# Side-chain edits in a minibinder against a clostridial Se/S carrier-like protein

The target was a putative Se/S carrier protein-like domain-containing protein from Clostridium, and the sequence used may represent a single domain of it.

Target sequence: MNIEIFNLITFNSTHSTIRAEKELLSMGIKVKVIPVPTEITSSCGLSIKISLDDLRKARKILLKEKIQVSGYYYIKKTGLIKEIRAIHE

The site comprised helical residues T14, I18, E21 and L25, strand residues E4, F6, K32, V33, I34, P35, L46, K49 and K77, and loop residues V31, V36, T38 and G45. The binder was a helical minibinder of 88 residues, which at the outset could not be placed on the target with confidence.

Starting binder sequence: DELEKEIREDYKKLIKEMGEFLKEKKEKGFDVSEDEEILKRASKLPIDKKFIEAYRKIKKNYGFEEALTKEEAMKLKKYILKKILEAQ

In silico complex, binder last:
Amino acid sequence: MNIEIFNLITFNSTHSTIRAEKELLSMGIKVKVIPVPTEITSSCGLSIKISLDDLRKARKILLKEKIQVSGYYYIKKTGLIKEIRAIHE
Amino acid sequence: DELEKEIREDYKKLIKEMGEFLKEKKEKGFDVSEDEEILKRASKLPIDKKFIEAYRKIKKNYGFEEALTKEEAMKLKKYILKKILEAQ
Repeated sequence: MNIEIFNLITFNSTHSTIRAEKELLSMGIKVKVIPVPTEITSSCGLSIKISLDDLRKARKILLKEKIQVSGYYYIKKTGLIKEIRAIHE
Repeated sequence: DELEKEIREDYKKLIKEMGEFLKEKKEKGFDVSEDEEILKRASKLPIDKKFIEAYRKIKKNYGFEEALTKEEAMKLKKYILKKILEAQ
């Protein structure tokens, strides 16, 4: 049984995604770029996967760099089942 | 050296697969001119040791295992090509 839990950050543009990836990596945060899940509406089809432990730091970095984020999400994958919850604060 | 060979093969495969995908999209009537320009520029990049190191670092941060369709995989491939072009 495979359970994977991570956070997802979505953006309004590919440019913002590139900037975000660069800034987060430069600060030592491990990220992966993945396609936005179909359950999430996004104008940019790419998003950043990040561990739960890194989200708070990532959020502060993105705010300081004035990179606009479309949304933050919690994702729990249990085998083929995907639970997606928007994070509002 | 074995890692370099794998990276060269992987990049050439990525270029080939994107080319095939764009050909299919064009045959279906989609406008692929911008994507074709990106592919053209990327395919002309010299694959030297500097390129190989940059490509390896760029690609390891991409979750192709999360791409469920060829369209989703193409979005990641295009993003990688844009990143490698930007690094030149």

All structures and effects described here were predicted by computation, and none was checked by experiment. A script chose the edits, and each variant was built from and compared with the incumbent, the best design up to that point.

## K75Y

Replacing K75 in binder helix 4 with tyrosine was predicted to impair binding, and the starting design remained the incumbent. The edit exchanged a flexible, positively charged side chain for a bulky aromatic one. Neither design had a reliable placement, so contacts could not explain the difference.

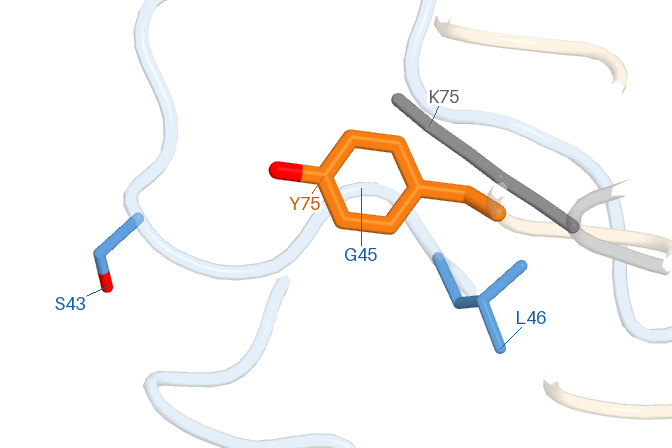
The K75Y edit, with the old side chain in gray, the new one in orange and target residues S43, G45 and L46 in blue. The close-ups each come from a single predicted structure, whose polar contacts are dashed; the text follows the consensus of the predictions, so the two can differ.

## L76M

The L76M variant, also edited in helix 4, came out behind in the prediction and was discarded. Methionine is hydrophobic like leucine but longer, unbranched and more flexible. With the binding mode still uncertain, the loss could not be traced to a particular interaction.

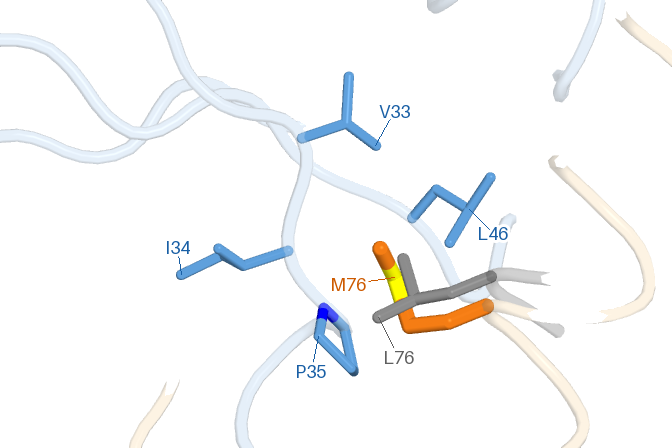
The L76M edit with target residues V33, I34, P35 and L46.

## Y79H

Predicted affinity increased with Y79H, and this variant became the incumbent. The binder now adopted a well-defined pose, in which H79 of helix 4 lay against target I18 and L46. Histidine retains a flat ring but is smaller than tyrosine, so it plausibly fitted a space beside these hydrophobic residues that the longer side chain could not.

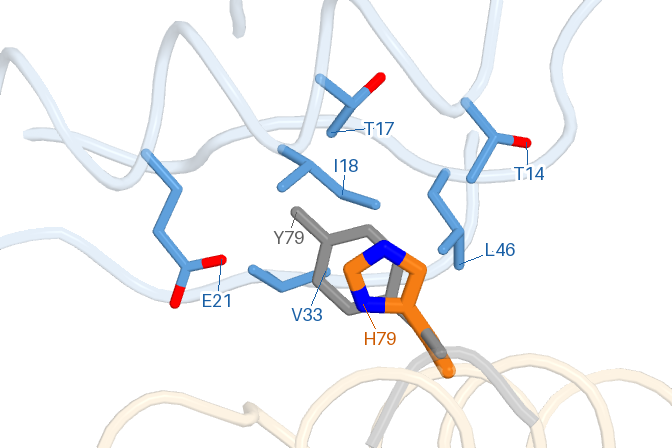
The Y79H edit with target residues T14, T17, I18, E21, V33 and L46.

## E65G

The loop edit E65G was predicted to be severely damaging and was not kept. Binder E65 had formed a salt bridge with target K49, whereas the glycine variant had no dependable placement. Besides removing the charge, glycine gives the backbone much more freedom, so the loss may have reflected a loosened loop more than a missing ion pair.

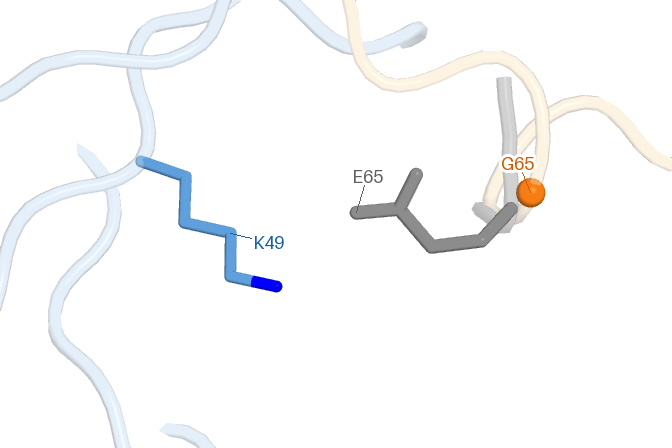
The E65G edit with target residue K49.

## E72Q

E72Q left predicted affinity essentially unchanged, and the incumbent stood. At this helix 4 position, glutamate and glutamine both rested against target P35, suggesting that the contact did not need a negative charge. Elsewhere, binder E66 lost its packing against target K77 at no evident net cost.

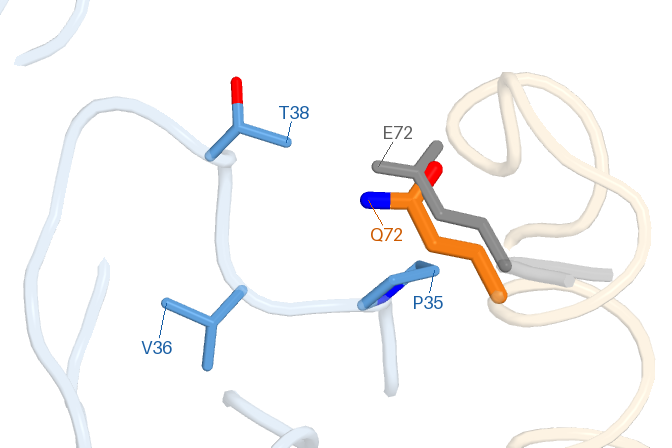
The E72Q edit with target residues P35, V36 and T38.

## E72Q and H79Y

Combining E72Q with the reversion H79Y was predicted to weaken binding greatly, and the pair was dropped. The pose that had set binder E72 against target P35, and binder H79 against target I18 and L46, was no longer supported. Because E72Q alone had been tolerated, the loss pointed to the returning tyrosine, consistent with limited room at position 79.

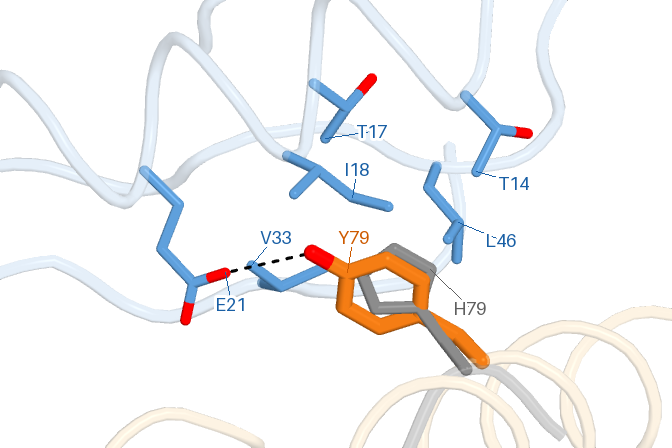
The H79Y edit with target residues T14, T17, I18, E21, V33 and L46.

## E66S

With E66S, predicted affinity decreased sharply, so the glutamate was retained. From its loop, binder E66 had contacted target I34 and K77 and formed salt bridges with target K49 and K77, although it also lay near the like charge of target E4. The serine variant could not be positioned reliably. A short, neutral side chain presumably could not engage the lysines, a loss that outweighed any relief from repulsion.

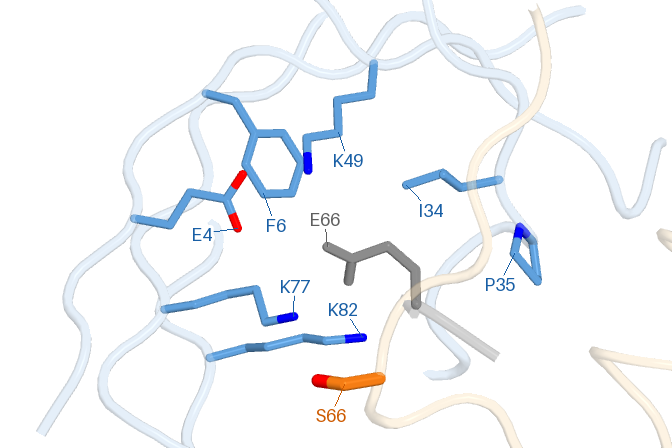
The E66S variant laid onto the earlier design's pose, with target residues E4, F6, I34, P35, K49, K77 and K82.

## E72Q and K82I

The pair E72Q and K82I was predicted to be tolerated, without displacing the incumbent. Binder Q72 kept the contact with target P35. In helix 4, binder K82 had made no persistent contact, and isoleucine there only grazed target I18, apparently adding little hydrophobic burial.

The variant also lost the salt bridge from binder E65 to target K49 and the packing of binder E66 against target K77. Neither interaction therefore seemed essential, which supported loop flexibility as an explanation for E65G.

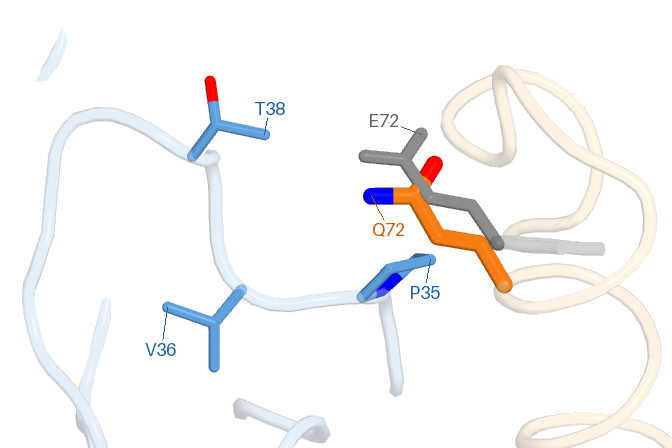
The E72Q edit with target residues P35, V36 and T38.

## E65D and E72L

The variant carrying E65D and E72L came out far behind in the prediction and was set aside. In the incumbent, binder E65 had paired with target K49 and binder E72 had met target P35, but the variant had no clear binding mode. The shorter aspartate might have altered the loop, or the branched, nonpolar leucine might have fitted poorly beside the proline. Neither edit was examined alone.

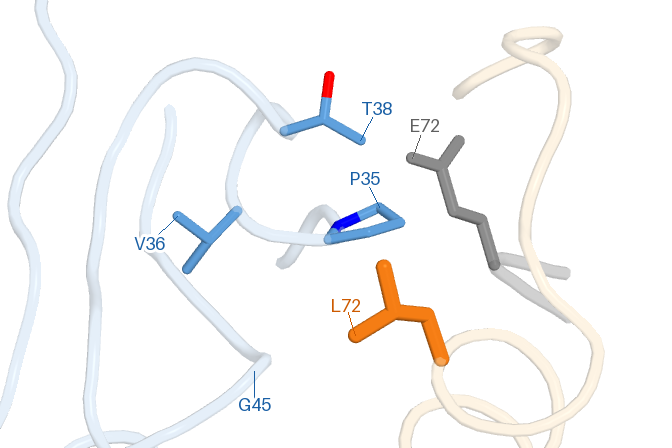
The E72L edit with target residues P35, V36, T38 and G45.

## Y62F

Y62F made no appreciable difference to predicted binding and was not carried forward. Both aromatic side chains at this loop position leaned on target V33. The tyrosine hydroxyl, which is all that distinguishes them, thus appeared to contribute little.

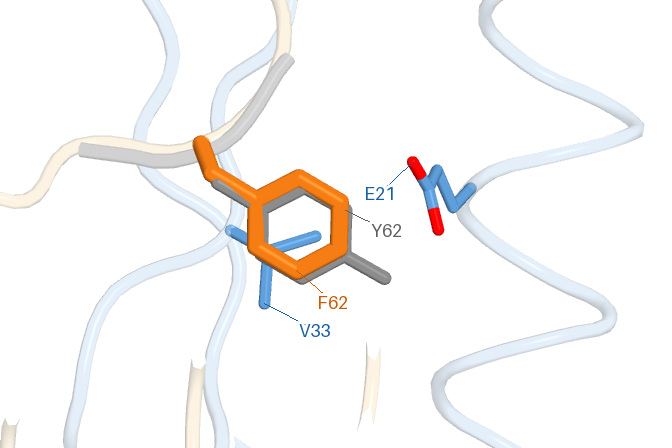
The Y62F edit with target residues E21 and V33.

## A67V

The loop edit A67V was predicted to weaken binding, and alanine stayed. Binder A67 had only brushed target P35, whereas valine made fuller contact, and binder E66 ceased to pack against target K77. That same loss had been tolerated before, so the contacts did not readily explain the result. The β-branched valine may have strained the local loop conformation.

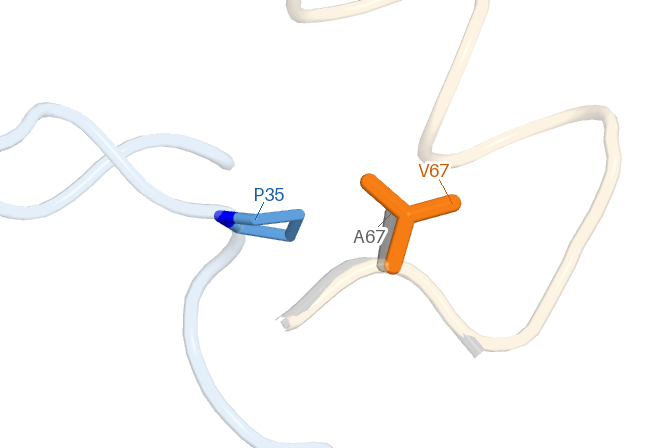
The A67V edit with target residue P35.

## N61W and Y62L

Together, N61W and Y62L were predicted to impair binding severely, and neither was adopted. Binder N61, in helix 3, had rested against target L25 and shared a backbone hydrogen bond with target V33, which binder Y62 also contacted. No trustworthy pose remained after the edits. The large tryptophan could have prevented the backbones from approaching, although its effect could not be separated from that of the leucine.

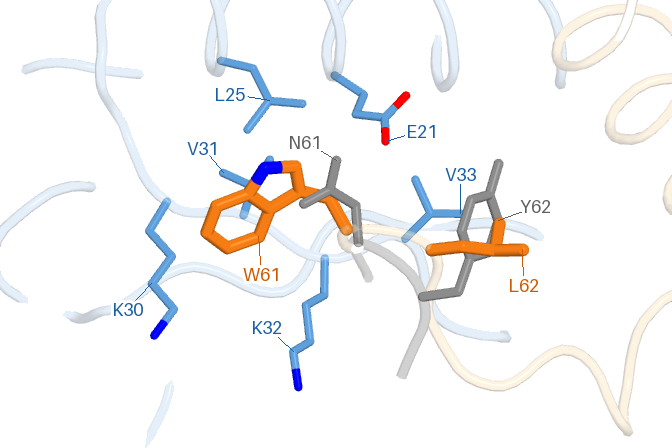
The N61W and Y62L edits with target residues E21, L25, K30, V31, K32 and V33.

## L76I and H79Y

Predicted affinity decreased steeply when L76I was combined with H79Y, leaving the incumbent in place. Binder L76 had nestled against target V33, I34 and P35, and binder H79 against target I18 and L46, but the variant's position on the target was uncertain. Restoring tyrosine had already been predicted to be highly damaging and could have accounted for the whole loss, so little could be inferred about isoleucine at position 76.

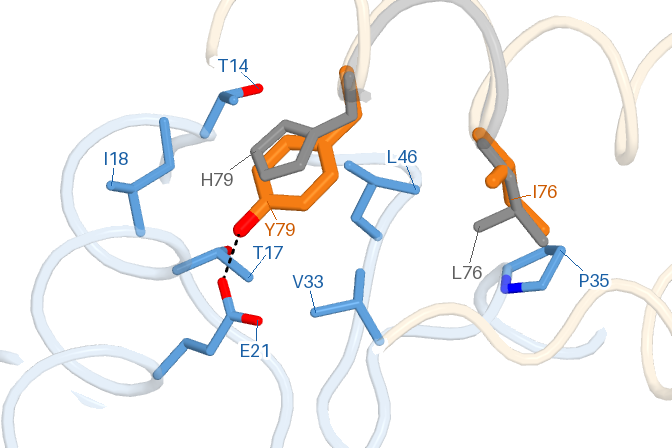
The H79Y and L76I edits with target residues T14, T17, I18, E21, V33, P35 and L46.

## Y62V and E72Q

Together, Y62V and E72Q were predicted to strengthen binding greatly, and both joined Y79H in the new incumbent. Binder Y62 had lain against target V33, whereas V62 made only glancing contact with target K32 and V33. Binder Q72 remained against target P35.

The new interactions arose mainly along helix 4. Binder H79 gained a hydrogen bond to target E21 and packing against target V33, while binder K83 came to rest against target E21. The salt bridge from binder E65 to target K49 and the packing of binder E66 against target K77 were lost.

Since E72Q alone had been neutral, the gain depended on Y62V, although whether it also required Q72 remained unknown. A reasonable inference was that removing the aromatic ring, which Y62F had preserved, let helix 4 settle more closely onto the target.

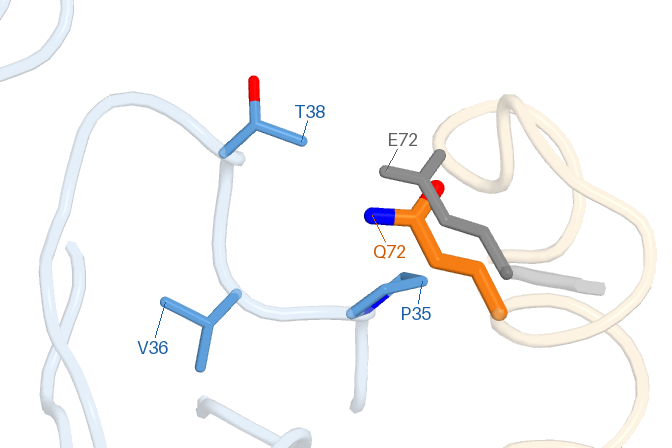
The E72Q edit with target residues P35, V36 and T38.

## K75V

K75V came out far behind the new incumbent in the prediction and was rejected. Binder K75 had lain against target G45, whereas valine contacted target L46 instead. The long, flexible lysine may have suited the exposed backbone at a glycine better than a short, branched side chain, and valine is also less favorable in a helix. The earlier K75Y result was compatible with a preference for a slender side chain here.

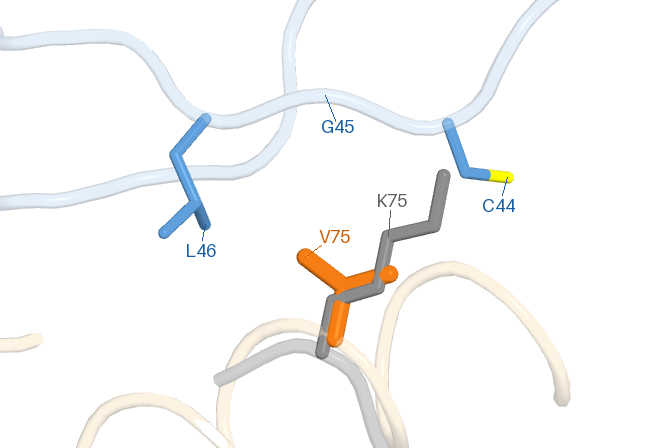
The K75V edit with target residues C44, G45 and L46.

## N61V

The N61V edit was predicted to impair binding, and asparagine was retained. Valine preserved both the contact with target L25 and the backbone hydrogen bond with target V33, and it added packing against target V31. The contacts therefore did not explain the decline. A β-branched residue may have been less suited to the backbone geometry at this end of helix 3.

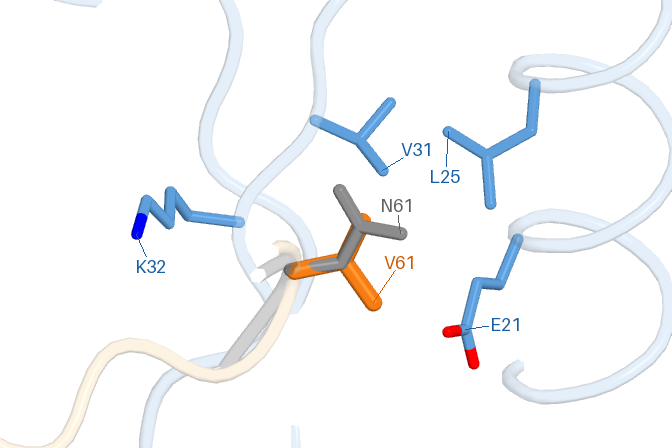
The N61V edit with target residues E21, L25, V31 and K32.

## The final design: Y62V, E72Q and Y79H

The best design overall carried Y62V, E72Q and Y79H. It came out far ahead of the starting design in the prediction, and its interface was modelled with confidence.

Final binder sequence: DELEKEIREDYKKLIKEMGEFLKEKKEKGFDVSEDEEILKRASKLPIDKKFIEAYRKIKKNVGFEEALTKEQAMKLKKHILKKILEAQ

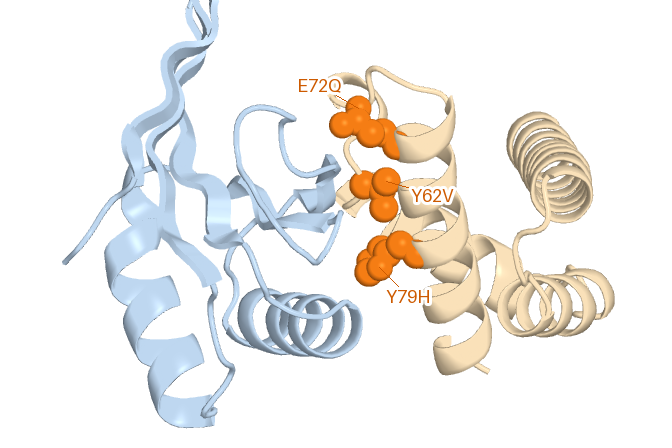
The whole final complex, with the target in pale blue, the binder in pale orange and the side chains that differ from the start as orange spheres.

The predictions favored a binder that laid helix 4 across the target's hydrophobic residues, with polar partners for the charges nearby. Binder position 79 was best served by the compact, polar ring of histidine, which met target I18, V33 and L46 and hydrogen-bonded to target E21. Leucine at binder position 76 covered target V33, I34 and P35, and lysine at position 75 lay over target G45. Binder K82 contacted target I18, and binder K83 formed a salt bridge with target E21. At binder position 72, either glutamate or glutamine could supply the contact with target P35.

The end of helix 3 and the following loop held the target's strand through backbone hydrogen bonds, from binder K60 to target K32 and from binder N61 and G63 to target V33. In this part of the binder, the predictions favored asparagine at position 61, valine over an aromatic ring at position 62 (alongside Q72) and a small alanine at position 67. At position 66 they favored a long acidic side chain able to reach target K49 and K77.

The same predictions argued against tyrosine at binder position 79, tyrosine or valine at 75, methionine at 76, serine at 66, glycine at 65 and valine at 61 or 67. Added hydrophobic contact was not enough to raise predicted affinity, and the predicted gains came in variants where a tyrosine gave way to a smaller side chain.